The target is a transcriptional repressor from Pasteurellaceae, or possibly one domain of it: MRQAKTDLAEQIFSATDRLMAREGLNQLSMHKLAKEANVAAGTIYLYFKNKDELLEQFAHRVFSMFMATLEKDFDETKPFFEQYRQMWKNIWYFLQENPTILSNLKQYESLPNFKDICKNIKNCRWDLFCHQAQKAGLLAELSEDILV

The starting design is a 94-residue minibinder: DDDDDDDDEDEEEDEEEREEESRLARFIKSMSKEQLTAIFDQMAWMMGFDDEEIAEFPDLDEIVEGFTETDTFEEKLKLLDKFGRKMQEIMRRR

Computed backbone of the complex, before any changes:
Amino acid sequence: MRQAKTDLAEQIFSATDRLMAREGLNQLSMHKLAKEANVAAGTIYLYFKNKDELLEQFAHRVFSMFMATLEKDFDETKPFFEQYRQMWKNIWYFLQENPTILSNLKQYESLPNFKDICKNIKNCRWDLFCHQAQKAGLLAELSEDILV
Amino acid sequence: DDDDDDDDEDEEEDEEEREEESRLARFIKSMSKEQLTAIFDQMAWMMGFDDEEIAEFPDLDEIVEGFTETDTFEEKLKLLDKFGRKMQEIMRRR
């Protein structure tokens, strides 16, 4: 069933976080991941062809989690610094509630394509926030940068 | 007179927010400098900055040390605003 498939993929991704925090990214294997996720070894291959594909999709999942966190309670009508502060508040709460993710932060940048995923922001609330940041920076520069 | 009524409503809401922010400030203070640096690096990557642009950011060590030396969430917000202003400056040049 579609829901069961989605739940099982998330079960595998959660196991990836736990193993990464405990043993490190370089020690991961498909067999260890299946065991940690409490799924049969053959089942993990129904979802992912190999470890590289699993880690690539895991990187997308990590990015999606941070984007969803940043967008919580997002109100595009508020001034840039109010939106900016709300986004930071969301991040701090998320990390407080998710100590395994906090312990993995430095390792996420070693995931395949993670930096490329972060750079490919297209037509979403994040794009709108970045546009507002540019606009607000121009206004601040007119009042402050001229002093130098 | 009428100021007392307004103060009562604002005071209760402000007090709850201050308590929540105090808990966040204590949590942030418990983070290592490496964890704080990783968070700021990830934010920069999510904004799409390249390596040359990231090199223009204010010394992250100063911001991270300010986070460990300050006690209130308001003090930490001032450091975040400094990071945000540099981010805006770099994005304007695009």

The site is largely helical. Its hydrophobic residues, among them Trp88, Trp92, Leu95 and Trp126, are flanked by charged ones such as Arg85, Lys89, Glu109 and Lys115. The binder meets it mainly through helices 1, 2 and 5. All structures and binding outcomes here are computed predictions, not measurements. Each trial modifies the best design so far, called the reference, and is compared with it.

In the Asp81→Ser variant, binding is predicted to be as strong as in the reference. Asp81, on helix 5, lies against the target's Phe81 and forms a salt bridge with its Arg85, whereas serine only grazes its Tyr84. The binder's Glu21 now pairs with that arginine, which may compensate. The change is not kept.

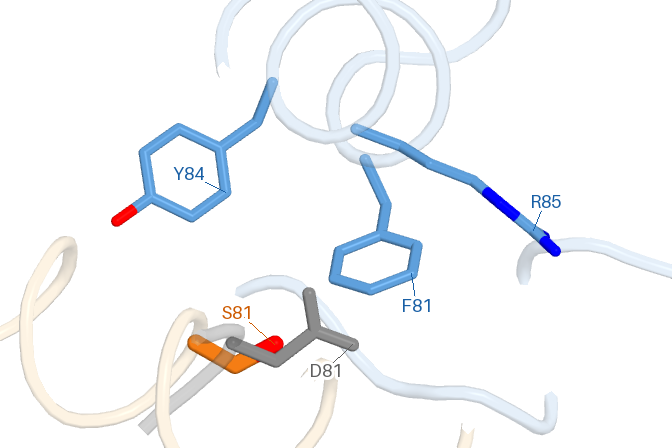
Asp81→Ser beside Phe81, Tyr84 and Arg85, with the old side chain gray, the new one orange and target residues blue. Only one of the repeated predictions is pictured each time, with dashes for its possible hydrogen bonds; the discussion ignores those that don't recur across predictions.

With Leu24→Phe, Ile28→Pro and Leu36→Ile together, predicted affinity falls. On helix 1, Phe24 keeps the target's Trp92 but loses its Tyr93, and Pro28 gives up Trp92, which Ile36 on helix 2 still reaches. Proline tends to disrupt helices, making it a plausible cause, though the trial does not isolate it.

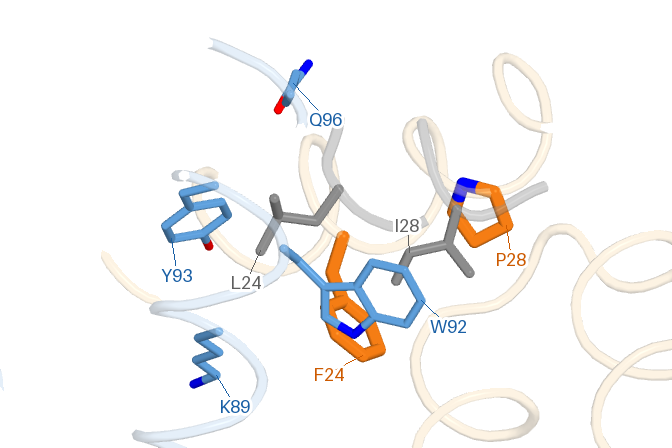
Leu24→Phe and Ile28→Pro with the target's Lys89, Trp92, Tyr93 and Gln96.

For modelled binding, Arg92→His is neutral. The arginine, at the end of helix 5, rests on the target's Leu138 and pairs with its Glu141. The shorter, mostly uncharged histidine hardly reaches either, so this peripheral salt bridge appears dispensable. The reference stands.

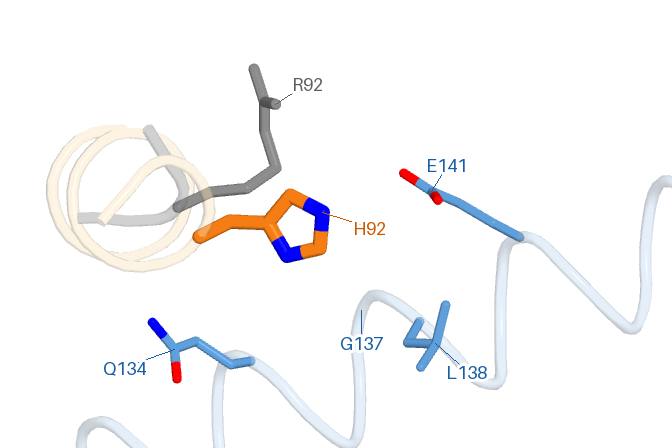
Arg92→His with the target's Gln134, Gly137, Leu138 and Glu141.

The Glu34→Arg variant is expected to hold the target about as firmly as the reference and is not adopted. Glu34, on helix 2, leans against the target's Lys106 without a salt bridge, and arginine only brushes it. Charge seems to matter little here.

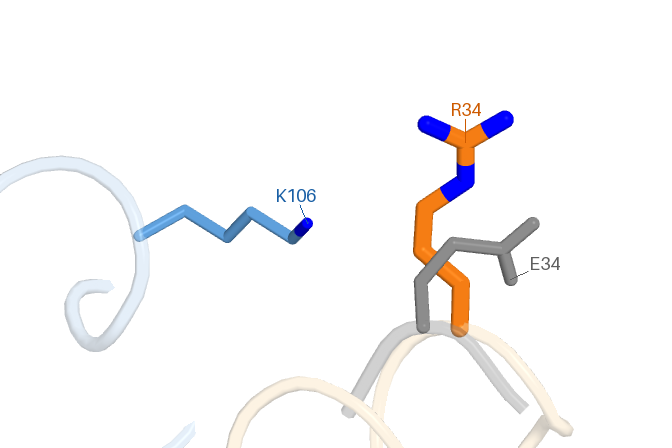
Glu34→Arg beside the target's Lys106.

When Glu21→Lys, Leu36→Phe and Leu80→Ala are combined, computed affinity drops sharply. Lys21, on helix 1, loses the salt bridge to the target's Lys89 and brings positive charge toward a basic surface. Phe36 retains the target's Trp92. Ala80, on helix 5, keeps the backbone hydrogen bond to the target's Tyr84 and still meets its Trp88, though with a much smaller side chain. Both the charge reversal and thinner packing could contribute.

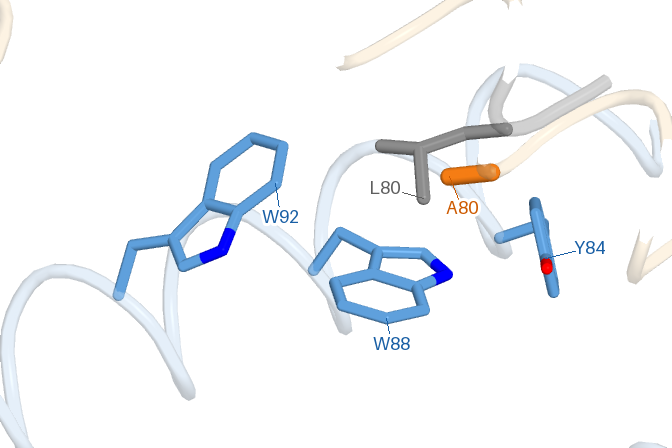
Leu80→Ala with the target's Tyr84, Trp88 and Trp92.

Taken together, Leu24→Val, Phe40→Val and Trp45→Arg are neutral for predicted binding and are set aside. Val24 still reaches the target's Trp92 and Tyr93, and Val40 its Trp88, suggesting that smaller hydrophobic residues can serve. On helix 2, position 45 trades contact with the target's Lys115 for a salt bridge to its Glu109.

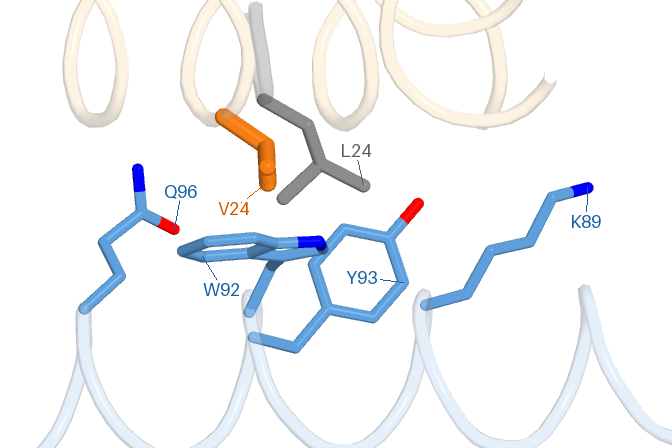
Leu24→Val with the target's Lys89, Trp92, Tyr93 and Gln96.

In the variant carrying Glu20→Lys, Ile39→Arg and Gly84→Ala, modelled binding is far weaker than in the reference. Ile39, on helix 2, nestles among the target's Trp88, Trp92, Leu95 and Leu105, while arginine makes only glancing contacts. A charge in this nonpolar pocket is the likeliest cause, but not the only candidate. Lys20 also loses a hydrogen bond to the target's Tyr93, and Ala84 presses on its Tyr84 where glycine made a backbone hydrogen bond.

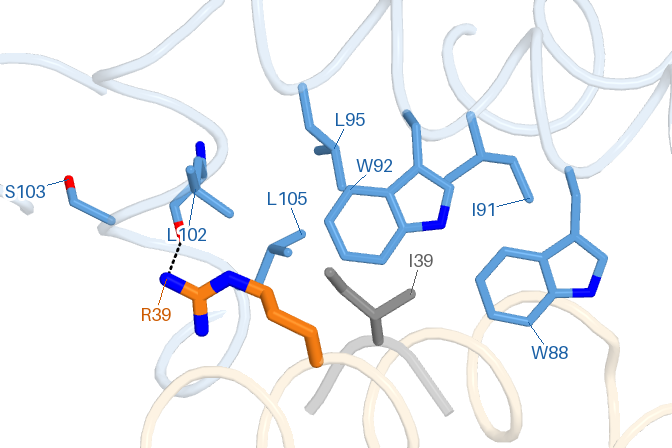
Ile39→Arg among the target's Trp88, Ile91, Trp92, Leu95, Leu102 and Leu105.

With Ile28→Leu, predicted affinity holds level, and isoleucine stays. Either isomer lies against the target's Trp92. The binder's Met31, Leu36 and Ile39 lose touch with that ring while its Leu80 gains it, so the surrounding packing appears adaptable.

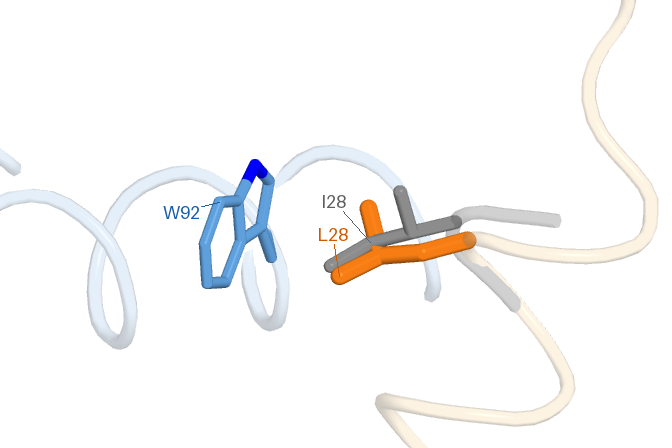
Ile28→Leu against the target's Trp92.

For computed binding, the set Met43→Ile, Asp81→Met and Phe83→Leu is neutral, although the binder shifts on the target. Ile43, on helix 2, keeps the target's Trp88 and exchanges its Trp126 for Phe66 and Ile91. On helix 5, Met81 gives up the salt bridge but meets the target's Phe81 and Tyr84, while Leu83 loses its Trp88. Gains and losses may cancel, and none of the changes is retained.

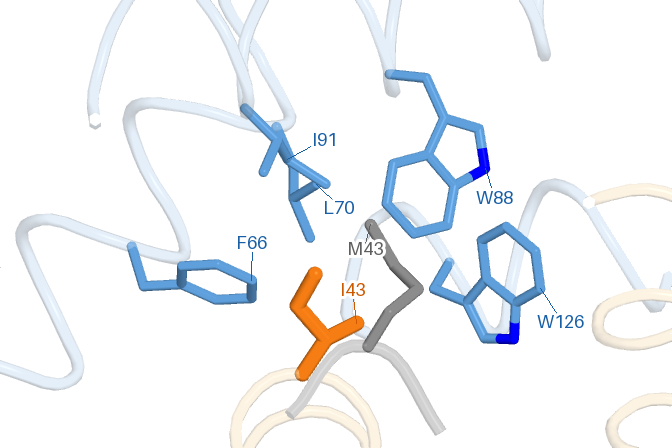
Met43→Ile with the target's Phe66, Leu70, Trp88, Ile91 and Trp126.

The variant with Glu20→Trp, Leu24→Met and Phe27→Gly, all on helix 1, is predicted to bind about as strongly as the reference, which stays. Trp20 trades the hydrogen bond to the target's Tyr93 for contact with its Lys89, and Met24 adds its Gln96 to Trp92 and Tyr93. Gly27 abandons the target's Leu95 and Leu102. The contacts do not clearly explain why losing a whole ring is tolerated.

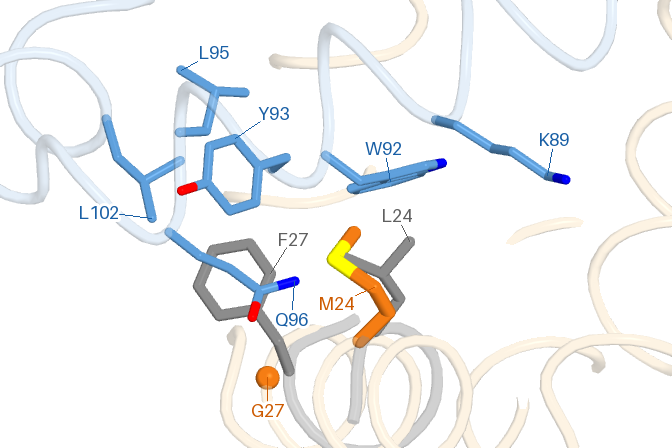
Leu24→Met and Phe27→Gly with the target's Lys89, Trp92, Tyr93, Leu95, Gln96 and Leu102.

Under Glu17→Lys, Leu24→Ala and Asp81→Asn, expected affinity declines. Lys17, on helix 1, places a positive charge near the target's Arg85, just as Asn81 gives up the salt bridge to it. Ala24 scarcely reaches the target's Trp92 and Tyr93. Since serine and methionine were tolerated at 81, repulsion and lost packing are the likelier explanations.

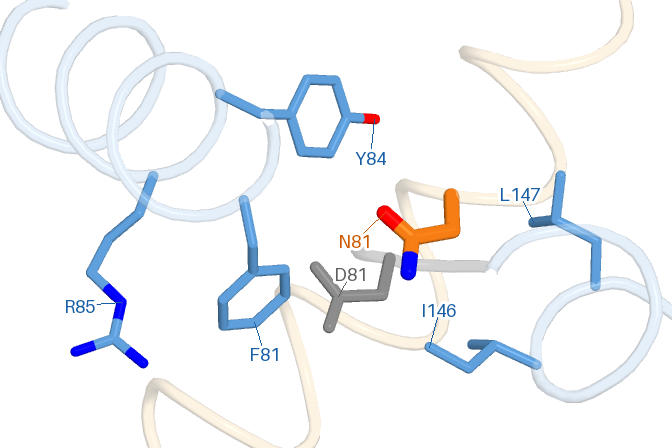
Asp81→Asn with the target's Phe81, Tyr84 and Arg85.

For predicted binding, Phe73→Tyr is beneficial, and the variant becomes the reference. Phe73, on helix 5, only skims the target's Trp92. Tyrosine settles against its Lys89 and Trp92 and forms a hydrogen bond with the tryptophan, while the binder's Glu20 gains a salt bridge to Lys89. The added hydroxyl probably turns a marginal contact into a specific one.

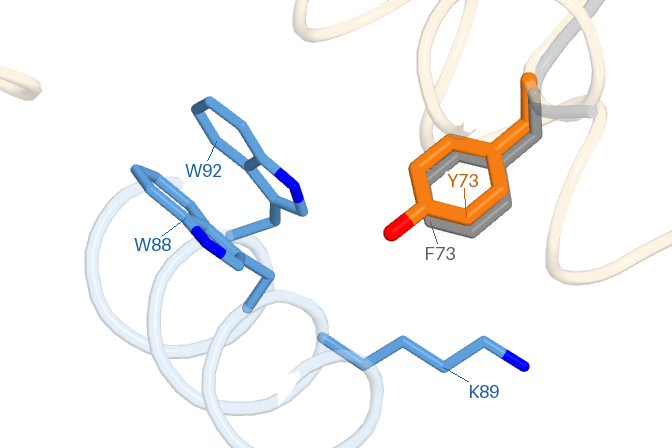
Phe73→Tyr with the target's Trp88, Lys89 and Trp92.

In the variant with Gln42→Met, Met43→Phe and Trp45→Arg, all on helix 2, modelled binding is stronger than in the reference, and all three are carried forward. Gln42 meets the target's Leu105, whereas the flexible, nonpolar methionine also reaches its Phe66, Tyr108 and Phe114. Phe43 keeps the target's Leu70 and Trp88, exchanging Ile91 for Tyr84 and Met87. Arg45 replaces a hydrogen bond to the target's Glu109 with a salt bridge, though it lies near the like charge of Lys115. Fuller hydrophobic packing plausibly explains the gain, but no change is isolated.

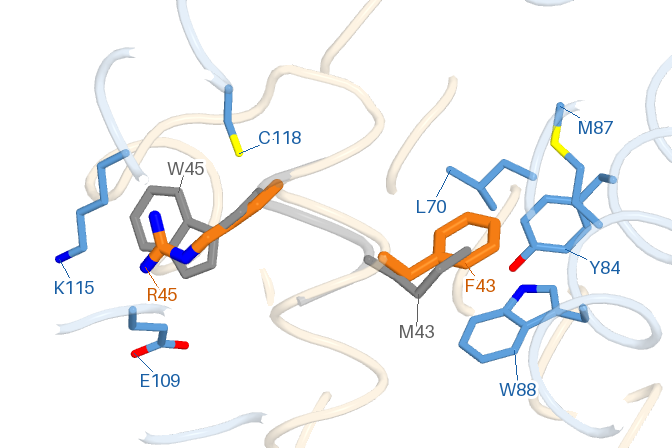
Met43→Phe and Trp45→Arg with the target's Leu70, Tyr84, Met87, Trp88, Glu109, Lys115 and Cys118.

With Glu20→Asp, Gln35→Met and Arg45→Tyr, computed affinity is about unchanged, and the reference stands. The shorter Asp20 loses the salt bridge to the target's Lys89 and the hydrogen bond to its Tyr93. Met35, on helix 2, meets the target's Leu102 as glutamine does. Tyr45 gives up the salt bridge to the target's Glu109 but forms a hydrogen bond with its Lys115 and removes the like charge, so a positive residue seems optional here.

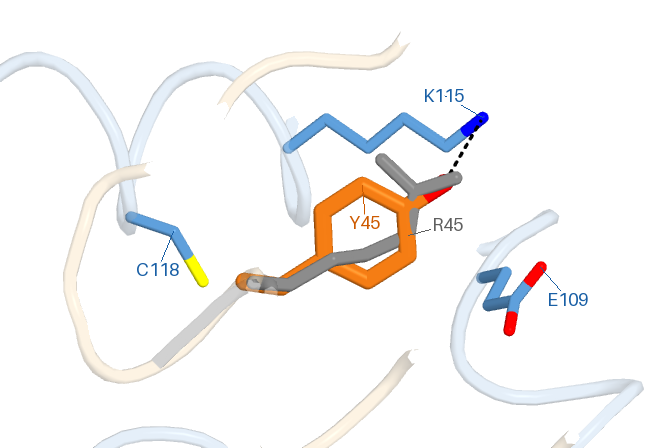
Arg45→Tyr with the target's Glu109, Lys115 and Cys118.

For expected binding, Asp50→Lys is neutral and is not kept. Asp50, in the loop after helix 2, touches the target's Lys119, while lysine finds no lasting partner. A mobile loop side chain can presumably turn away from a like charge.

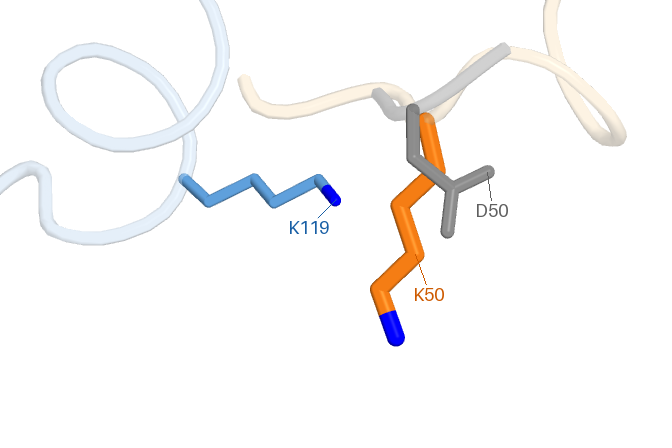
Asp50→Lys beside the target's Lys119.

In the Gly48→Gln variant, predicted binding matches that of the reference, so glycine remains. From the same loop, glutamine forms hydrogen bonds with the target's backbone at Cys118, Lys119 and Ile121, where glycine makes almost no contact. The binder's Asp51 meanwhile loses its salt bridge to the target's Lys115, which may offset them.

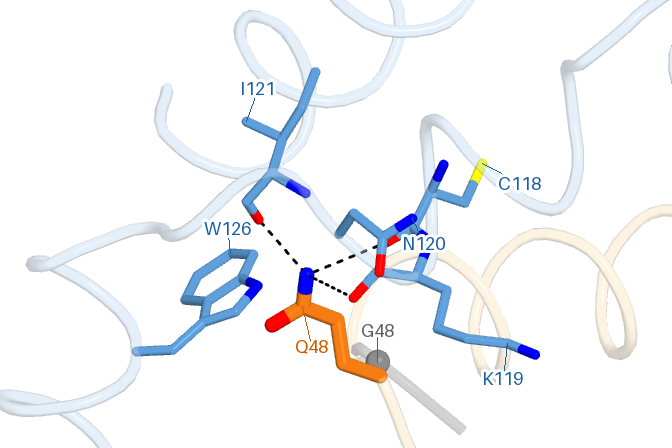
Gly48→Gln with the target's Cys118, Lys119, Asn120, Ile121 and Trp126.

The best design carries Gln42→Met, Met43→Phe, Trp45→Arg and Phe73→Tyr, and is predicted to bind far better than the start, with a confidently modelled interface: DDDDDDDDEDEEEDEEEREEESRLARFIKSMSKEQLTAIFDMFARMMGFDDEEIAEFPDLDEIVEGFTETDTYEEKLKLLDKFGRKMQEIMRRR

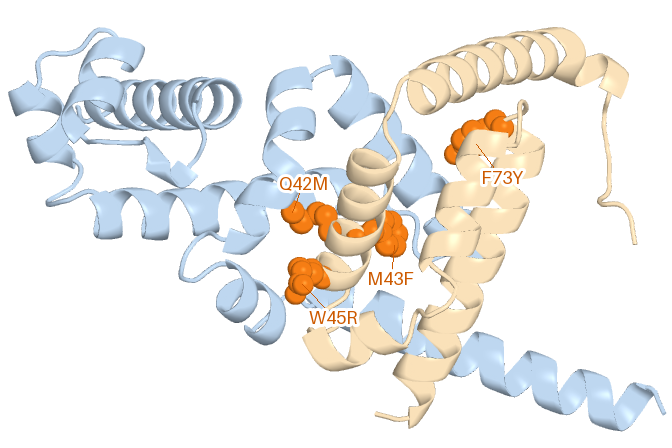
The final complex, with the target pale blue, the binder pale orange and the side chains that differ from the start as orange spheres.

The predictions favor a binder that covers the target's hydrophobic surface closely, especially around Trp88 and Trp92. Helix 2 supplies much of that cover, with a branched nonpolar residue at 39 and, in the best design, methionine at 42 and phenylalanine at 43, supported by Met46 and Met47. On helix 5, tyrosine at 73 is the only change shown to help on its own, probably by combining ring packing with a hydrogen bond. Helix 1 appears to suit medium-sized hydrophobic residues at 24 and 28, and acidic ones at 17 and 21, facing the target's Arg85 and Lys89. Binder positions 34, 45, 48, 50, 81 and 92 tolerate quite different side chains.

The changes to avoid, each seen only in combination with others, are chiefly a charge at 39, proline at 28, alanine in place of leucine at 24 or 80, and lysine along the acidic face of helix 1.